# Single swaps in a nanobody against a Sedimentibacter MoaD/ThiS family protein

The target is a MoaD/ThiS family protein from Sedimentibacter, possibly one domain of it.

Target sequence: MITIKLNLTLIYIVGKKVIELDVKCPVSLHELISKVGLTQSEIGMIIKNGRWAPMDCIVEENDVIQLFPHLEGG

Starting nanobody (VHH), numbered sequentially like the target: EVQLVESGGGLVQPGGSLRLSCAASGRLSSNYYMGWFRQAPGKGRELVASISIGSGFTYYPDSVEGRFTISRDNAKRMVYLQMNSLRAEDTAVYYCAAARYGYDGSMKEYWGQGTQVTVSS

This is the structural model for those sequences.
Amino acid sequence: MITIKLNLTLIYIVGKKVIELDVKCPVSLHELISKVGLTQSEIGMIIKNGRWAPMDCIVEENDVIQLFPHLEGG
Amino acid sequence: EVQLVESGGGLVQPGGSLRLSCAASGRLSSNYYMGWFRQAPGKGRELVASISIGSGFTYYPDSVEGRFTISRDNAKRMVYLQMNSLRAEDTAVYYCAAARYGYDGSMKEYWGQGTQVTVSS
């Protein structure tokens, strides 16, 4: 089970605050981002298990991923 | 490229407060996020606060939640870390960092030189 927590405007894009995925691990975070309906350009910060993470990191079983947007106008 | 300069470190008594500042230069846009890391002697660097420059959303690990506050002033290109209720275990070199994502999904990171914080009686 992988947990993806969406924040701020990402909630409105995805329609959910939290998504729990039962997928085969290991899996790339980039693939999971696509799977939940987000694009790379919509994400401003990723926290994996309390640490900064790249979008191309590998996600393992029971990982908690927190996704934060960046706002337009930057 | 982004260049980061920390300031505000020093010696403080347990229970005291200290405010760290990070001045950013170069191209810092809304697609960056910034944070503070710390490294105590003999230990690895650990994240203590993050902020998304565009959204203003923050993250803190449990060890500092309620005691540390990260904030930004985008007009001045500054990020701050307010540290309250300081403890001896908060003694470390504190580093300001910034990151953004490349087109390939990699993380491009930039680091300051560090500022020493010492909590001692």

All structures and binding outcomes here are computed predictions, and none has been checked by experiment.

## Step 1: S55E

Against the target, the S55E variant of the binder is predicted to perform worse than the working design, at this point the starting sequence. S55, in CDR2, only grazes target P69 and L71, and with glutamate the complex cannot be placed reliably. A longer, charged side chain may be hard to accommodate beside these nonpolar residues. S55 stays.

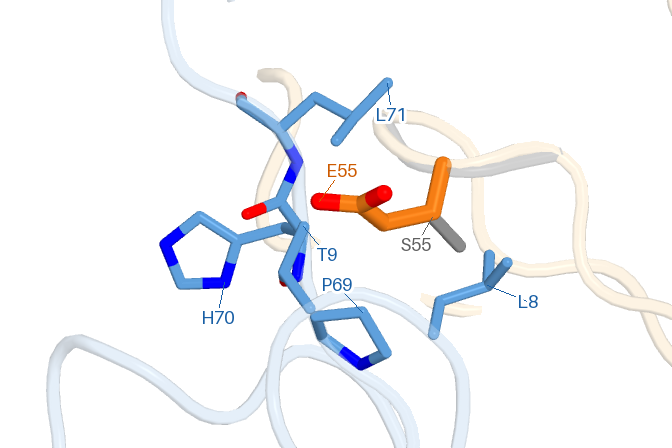
Close-up of S55E laid onto the earlier design's pose, with the old side chain gray, the new one orange and target residues, including P69, H70 and L71, blue. Dashes in these pictures mark polar contacts in a single prediction; the text goes by what most predictions agree on, which may be fewer bonds.

## Step 2: Y59N

Computed scoring of Y59N places it above the working design. In CDR2, Y59 rests against target I47, whereas the smaller asparagine meets target F68. The change also reaches CDR1: binder Y33 gains contact with target L71 and a hydrogen bond to its backbone, and binder N31 meets target E72. In exchange, Y33 leaves target G44 and binder Y101 leaves target P54.

Removing the bulky ring plausibly lets the binder settle toward the target's C-terminal segment, so the benefit may lie more in this adjustment than in the asparagine's own contact. Y59N enters the working design.

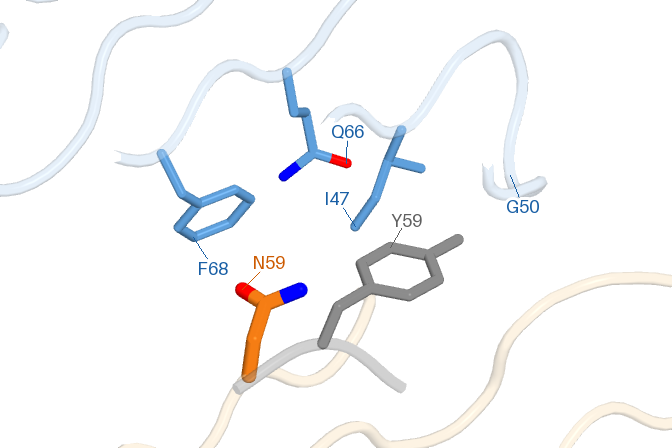
Close-up of Y59N with target I47, G50, Q66 and F68.

## Step 3: G102E

The binder with G102E is predicted to be a far weaker hit than the working design. G102, in CDR3, has only marginal contact with target H70, and the variant has no dependable binding orientation. So slight a contact does not explain the loss. Glycine can adopt backbone angles that glutamate disfavors, and the loop may need them here. The swap is dropped.

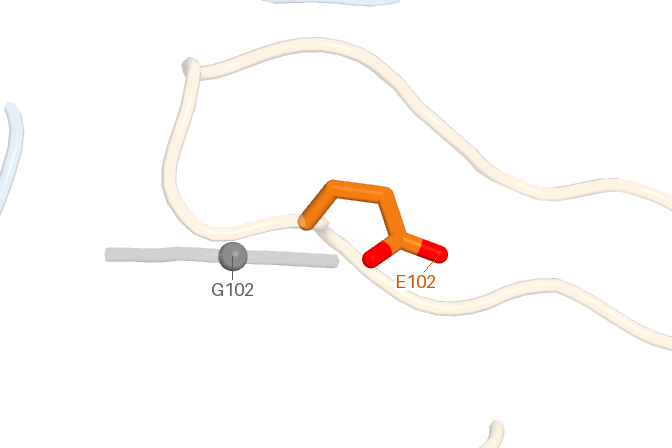
Close-up of G102E laid onto the earlier design's pose, with no target residue near enough to be drawn.

## Step 4: M34W

The model suggests that M34W leaves affinity for the target lower than before. Methionine and tryptophan at this CDR1 position both just brush target W52, but the binder as a whole shifts. Its framework residue F37 gains target I47 and G50, and the hydrogen bond to the G50 backbone passes from binder L47 to binder R45. Binder N31 loses target E72, and binder Y33 loses its hydrogen bond to target L71.

Position 34 usually points into a nanobody's core, so the large ring may displace the binding surface from beneath. M34 is retained.

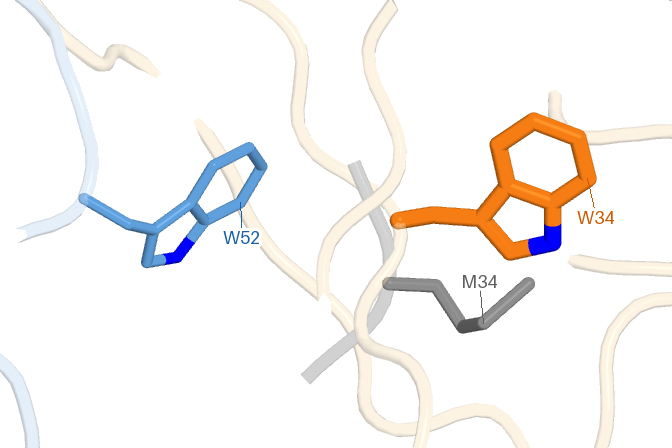
Close-up of M34W with target W52.

## Step 5: M34R

The M34R variant is expected to perform far worse against the target than the working design. Where methionine lightly touches target W52, arginine yields no reliable complex. Burying a charge would be costly, and together with the tryptophan result this suggests an inward-facing site suited to a nonpolar residue of moderate size. The swap is discarded.

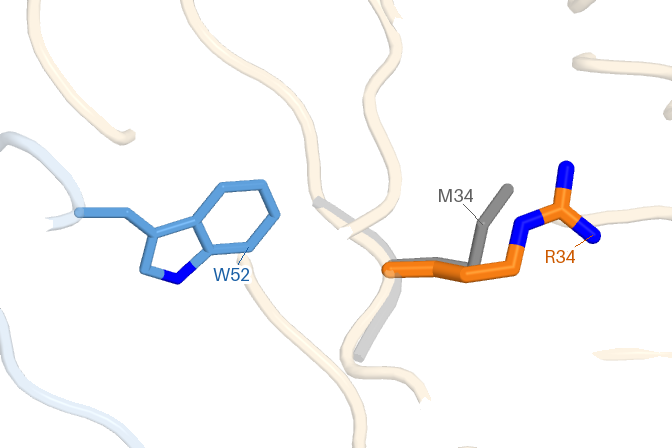
Close-up of M34R laid onto the earlier design's pose, with target W52.

## Step 6: F57R

Scoring of the modelled F57R complex places it far below the working design. F57, in CDR2, lies against a hydrophobic patch formed by target L8, F68 and L71. With arginine, the binder's placement becomes uncertain. The charged group probably cannot replace the phenyl ring on a patch that offers it no complementary charge. F57 stays.

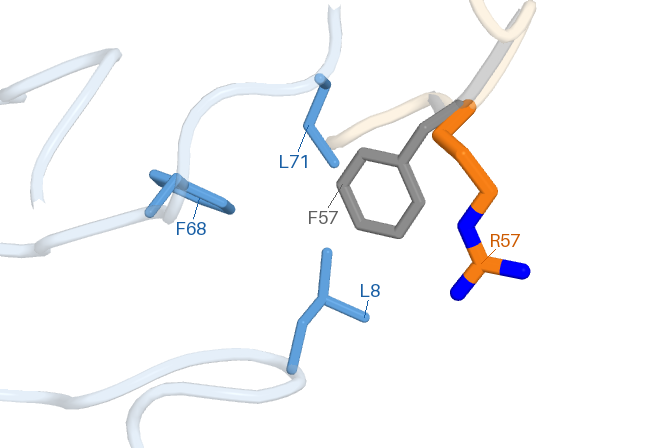
Close-up of F57R laid onto the earlier design's pose, with target L8, F68 and L71.

## Step 7: D104G

With D104G, the binder is a far weaker predicted hit than the working design. D104, in CDR3, only skims target Q40, yet the glycine variant finds no convincing position on the target. The contacts offer little explanation. One possibility is that another glycine, between G102 and G105, makes the binder's loop too flexible. The swap is not kept.

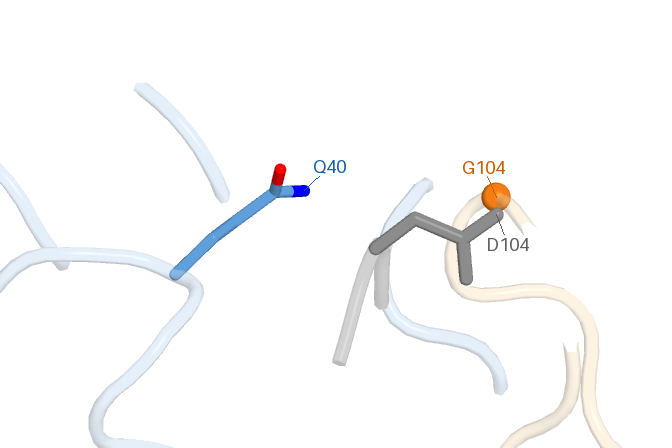
Close-up of D104G with target Q40.

## Step 8: G105Y

The model suggests that G105Y leaves affinity far lower than before. G105, in CDR3, forms a main-chain hydrogen bond with the backbone of target M55, and the tyrosine variant cannot be docked with confidence. Backbone pairing requires a close approach and the right local geometry, either of which a large side chain could disturb. G105 remains.

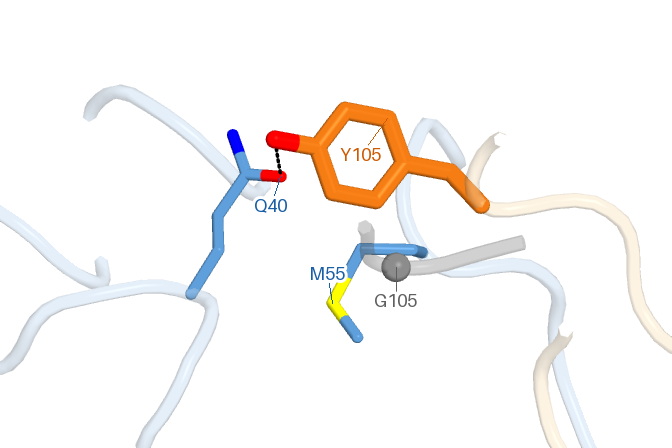
Close-up of G105Y with target Q40 and M55.

## Step 9: S30H

Against the target, the S30H variant is computed to perform far worse than the working design. S30, in CDR1, sits at the edge of the interface, in faint contact with target L71 and E72. Histidine leaves the binding orientation unresolved. Its ring may be too bulky for this edge, although the sparse contacts do not establish a cause. The swap is dropped.

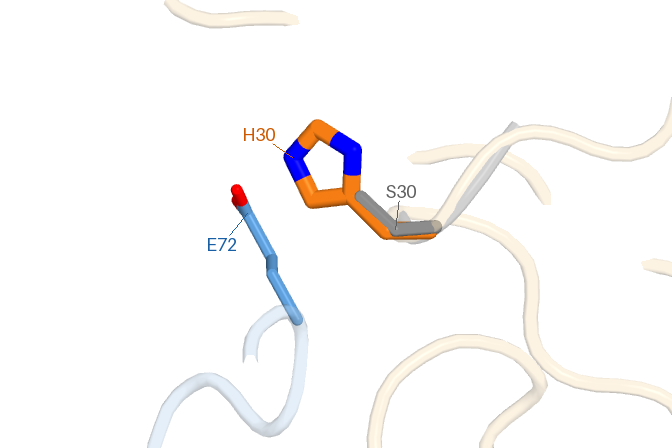
Close-up of S30H laid onto the earlier design's pose, with target E72.

## Step 10: F57M

Computed scoring puts F57M far below the working design. Methionine preserves the nonpolar character of the ring that covers target L8, F68 and L71, but no trustworthy complex results. Since arginine also fares badly here, hydrophobicity alone appears insufficient. The patch probably favors the broad, rigid face of phenylalanine over a flexible chain. F57 is again retained.

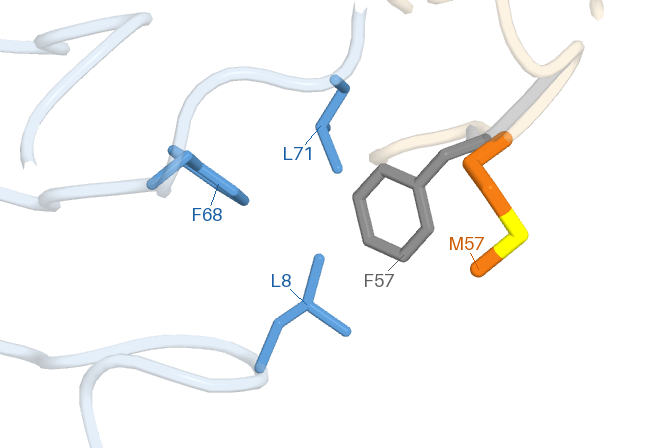
Close-up of F57M laid onto the earlier design's pose, with target L8, F68 and L71.

## Step 11: Y103N

The binder carrying Y103N is expected to be a far weaker hit than the working design. Y103, in CDR3, lies against target S41, H70 and E72 and hydrogen-bonds to E72. With asparagine, no stable placement emerges. The shorter side chain can still form hydrogen bonds, but it likely lacks the reach and surface area to bridge these residues. Y103 stays.

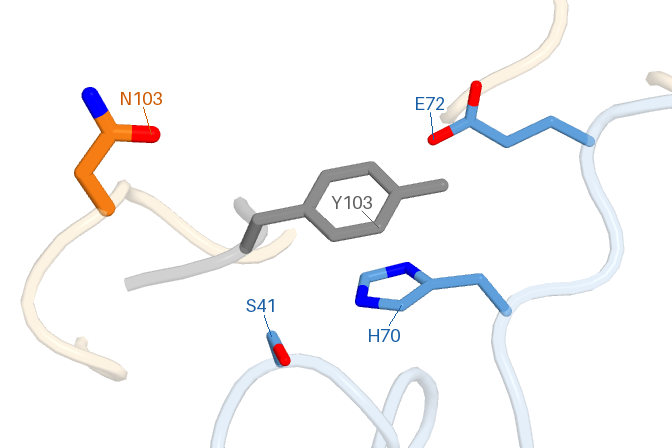
Close-up of Y103N laid onto the earlier design's pose, with target S41, H70 and E72.

## Step 12: Y101F

The model suggests that Y101F leaves affinity for the target far higher than before. Y101, in CDR3, contacts target G44, M45, I46 and A53 and hydrogen-bonds to the backbones of I46 and A53. Phenylalanine gives up those bonds and the A53 contact, keeps G44, M45 and I46, and adds target W52. Elsewhere, binder framework residue L47 comes against W52, while binder Y33 loses its hydrogen bond to target L71.

The swap removes only a hydroxyl group. A buried hydroxyl must shed its water and satisfy strict bonding geometry, so the plain ring may be freer to seat itself in this largely nonpolar site. Here closer hydrophobic fit appears to outweigh the lost hydrogen bonds. Y101F joins Y59N in the working design.

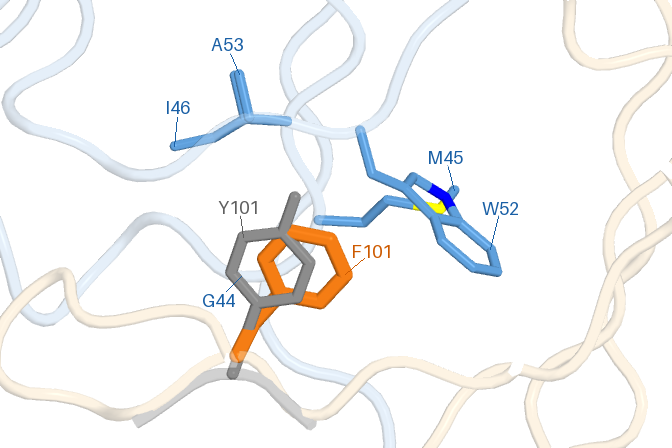
Close-up of Y101F with target G44, M45, I46, W52 and A53.

## Step 13: F101D

The F101D variant is predicted to perform far worse against the target than the working design. The swap replaces the ring nestled against target G44, M45, I46 and W52 with a short carboxylate, and the complex loses any well-defined arrangement. Aspartate would leave the site underfilled and put a charge near nonpolar side chains and backbone carbonyls. The site thus appears to prefer phenylalanine to tyrosine, and to tolerate a small acid poorly. F101 is kept.

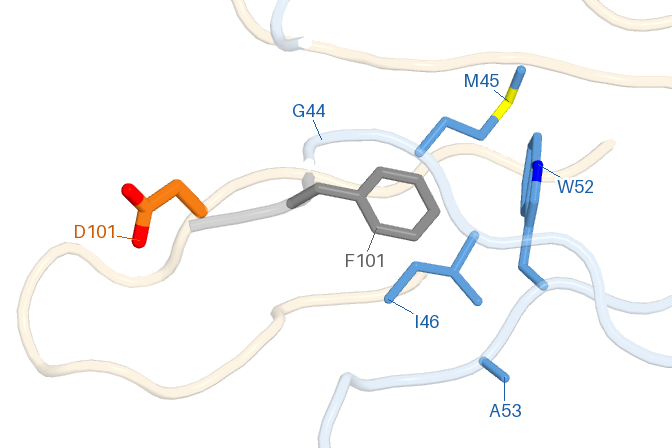
Close-up of F101D laid onto the earlier design's pose, with target G44, M45, I46, W52 and A53.

## Step 14: A99M

Scoring of A99M places its predicted binding far below that of the working design. A99, in CDR3, touches target W52, and methionine extends to target M45 as well. Other new contacts appear: binder N31 with target L71, binder Y33 with target F68, and binder F101 with target I43. However, binder L47 and F101 both lose W52, and binder F57 loses L71.

The longer side chain seems to act as a wedge, disturbing the fit around W52 in a way that the new contacts do not repay. A99 stays.

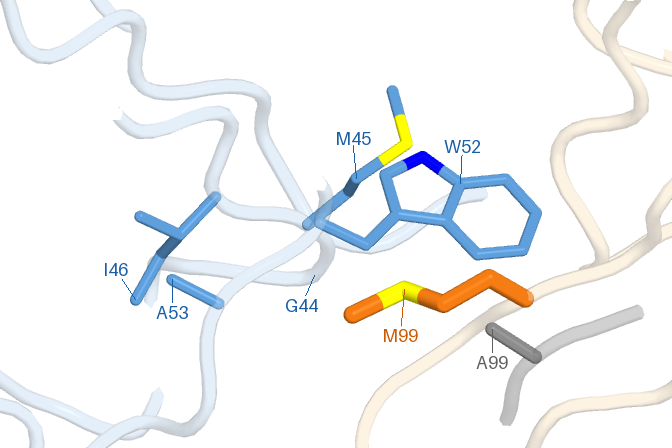
Close-up of A99M with target G44, M45, I46, W52 and A53.

## Step 15: G105Y

The binder with G105Y, now in the F101 background, is a far weaker predicted hit than the working design. This time a complex can be modelled, with the tyrosine against target Q40 and M55, and binder Y33 regains its hydrogen bond to target L71. But position 105 no longer pairs with the M55 backbone, the main chain of binder D104 loses its bond to Q40, and binder L47 leaves target W52.

This supports the idea that glycine lets CDR3 lie close enough for its backbone to bond with the target. The swap is discarded.

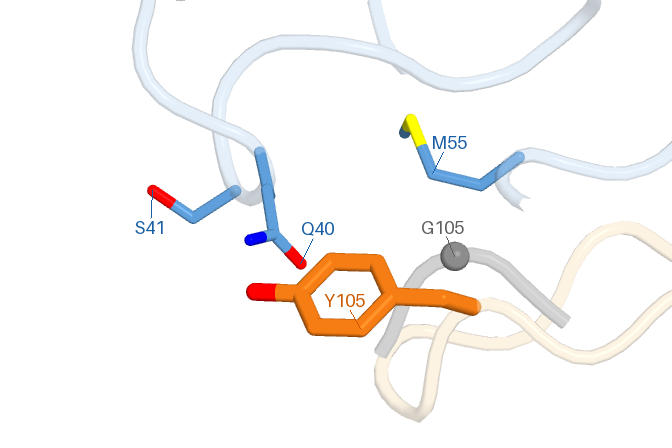
Close-up of G105Y with target Q40, S41 and M55.

## Step 16: Y103N

The model suggests that Y103N, also repeated in the F101 background, leaves affinity far lower than before. Y103 here rests against target S41 and H70. Asparagine instead hydrogen-bonds to H70 and, through its backbone, to target Q40, while binder L47 loses target W52.

The new polar bonds apparently do not make up for the ring. Because Y103 has no bond to target E72 in this background, its broad surface is the likelier common reason for both results. Y103 is retained.

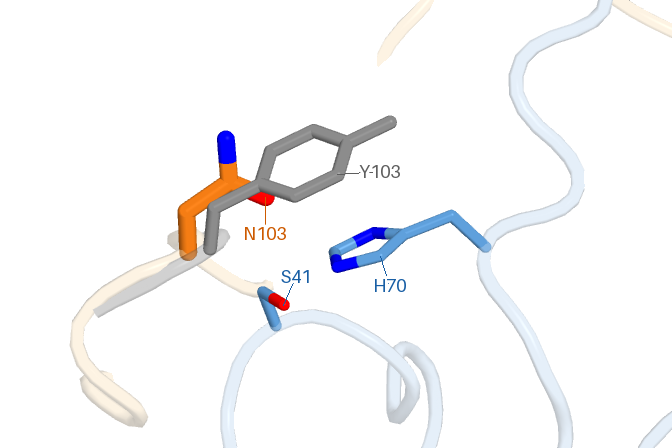
Close-up of Y103N with target S41 and H70.

## Step 17: N31P

Against the target, the N31P variant is predicted to perform on par with the working design. N31, in CDR1, has no persistent target contact at this stage, and proline only brushes target L71. The position seems peripheral enough to accept a more constrained backbone without clear cost or benefit. The working design keeps N31.

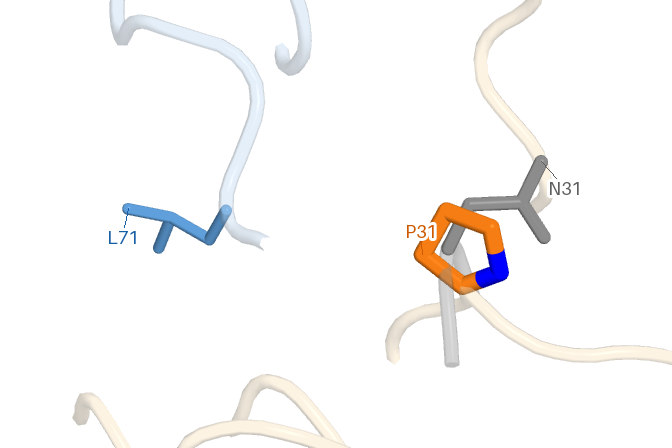
Close-up of N31P with target L71.

## Step 18: S30T

Computed scoring places S30T level with the working design. S30 skims target L71, E72 and G73, and threonine skims L71 and E72. The swap keeps the hydroxyl and adds only a methyl group, which may explain why it is tolerated where the larger histidine, in an earlier background, is not. It is not carried forward.

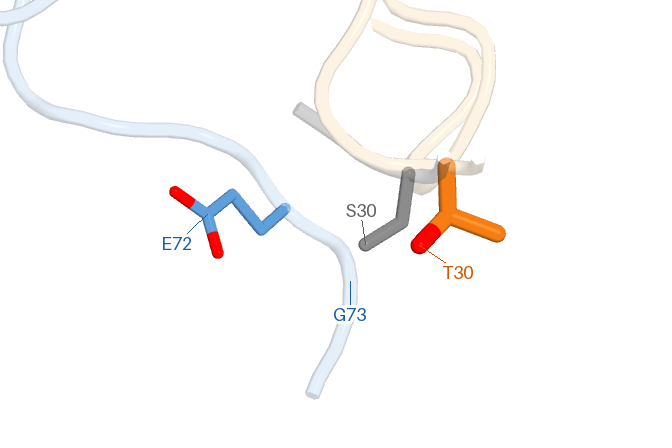
Close-up of S30T with target E72 and G73.

## Step 19: S55T

The binder with S55T is predicted to be a comparable hit to the working design. S55 has slight contact with target L71 and G73, whereas threonine sits more firmly against L71, presumably through its added methyl group. That contact brings no clear gain. With the glutamate result, it suggests that small, neutral residues suit this position. S55 stays.

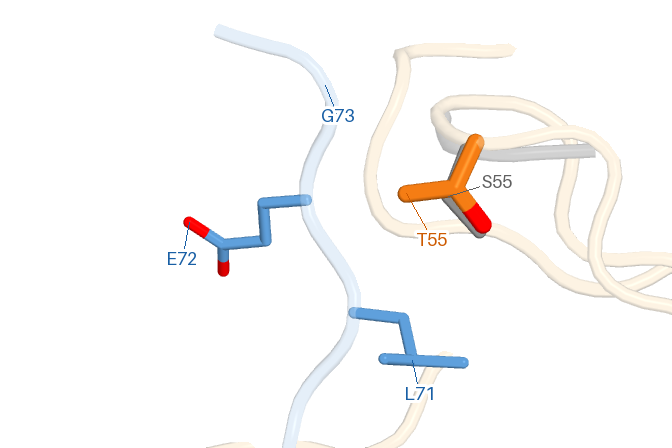
Close-up of S55T with target L71, E72 and G73.

## The resulting design

The best design overall carries Y59N and Y101F. It is predicted to bind far better than the starting nanobody, and its interface is modelled with confidence.

Final sequence: EVQLVESGGGLVQPGGSLRLSCAASGRLSSNYYMGWFRQAPGKGRELVASISIGSGFTNYPDSVEGRFTISRDNAKRMVYLQMNSLRAEDTAVYYCAAARFGYDGSMKEYWGQGTQVTVSS

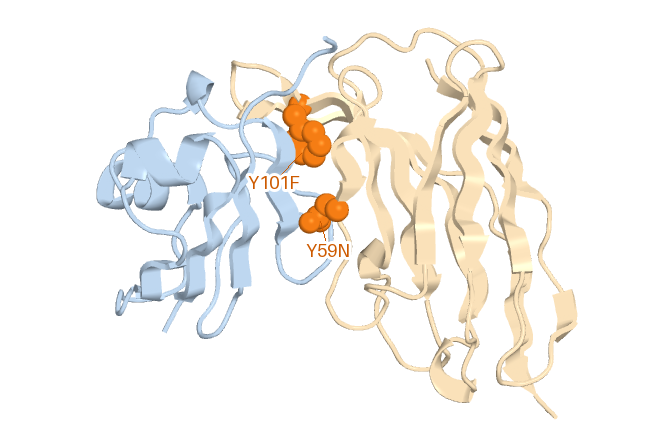
The whole final complex, with the target pale blue, the binder pale orange and the side chains that differ from the start shown as orange spheres.

## What the predictions favor against this target

The modelled interface centers on target W52, which is surrounded by binder Y33, F37, L47, A97, A99, F101 and M107. Of these, only positions 99 and 101 are tested by swaps. The predictions favor a small residue at 99 and a nonpolar aromatic ring at 101, where phenylalanine also covers target G44, M45 and I46.

A second hydrophobic patch, target L8, F68 and L71, favors phenylalanine at binder position 57, with the compact asparagine preferred to tyrosine at nearby 59. Target S41 and H70 favor the broad ring of binder Y103. The backbones of binder D104 and G105 bond to target Q40 and M55, and the predictions favor preserving both residues along with G102, probably for the shape they give CDR3. At the rim, binder positions 30 and 55 accept serine or threonine, and 31 accepts proline, without predicted gain.

The predictions disfavor new charges at binder positions 34, 55, 57, 101 and 102, added bulk at 30, 34, 99 and 105, and loss of the rings at 57, 101 and 103. Extra contacts or hydrogen bonds are no assurance of better predicted binding, especially when they come at the expense of the fit around target W52.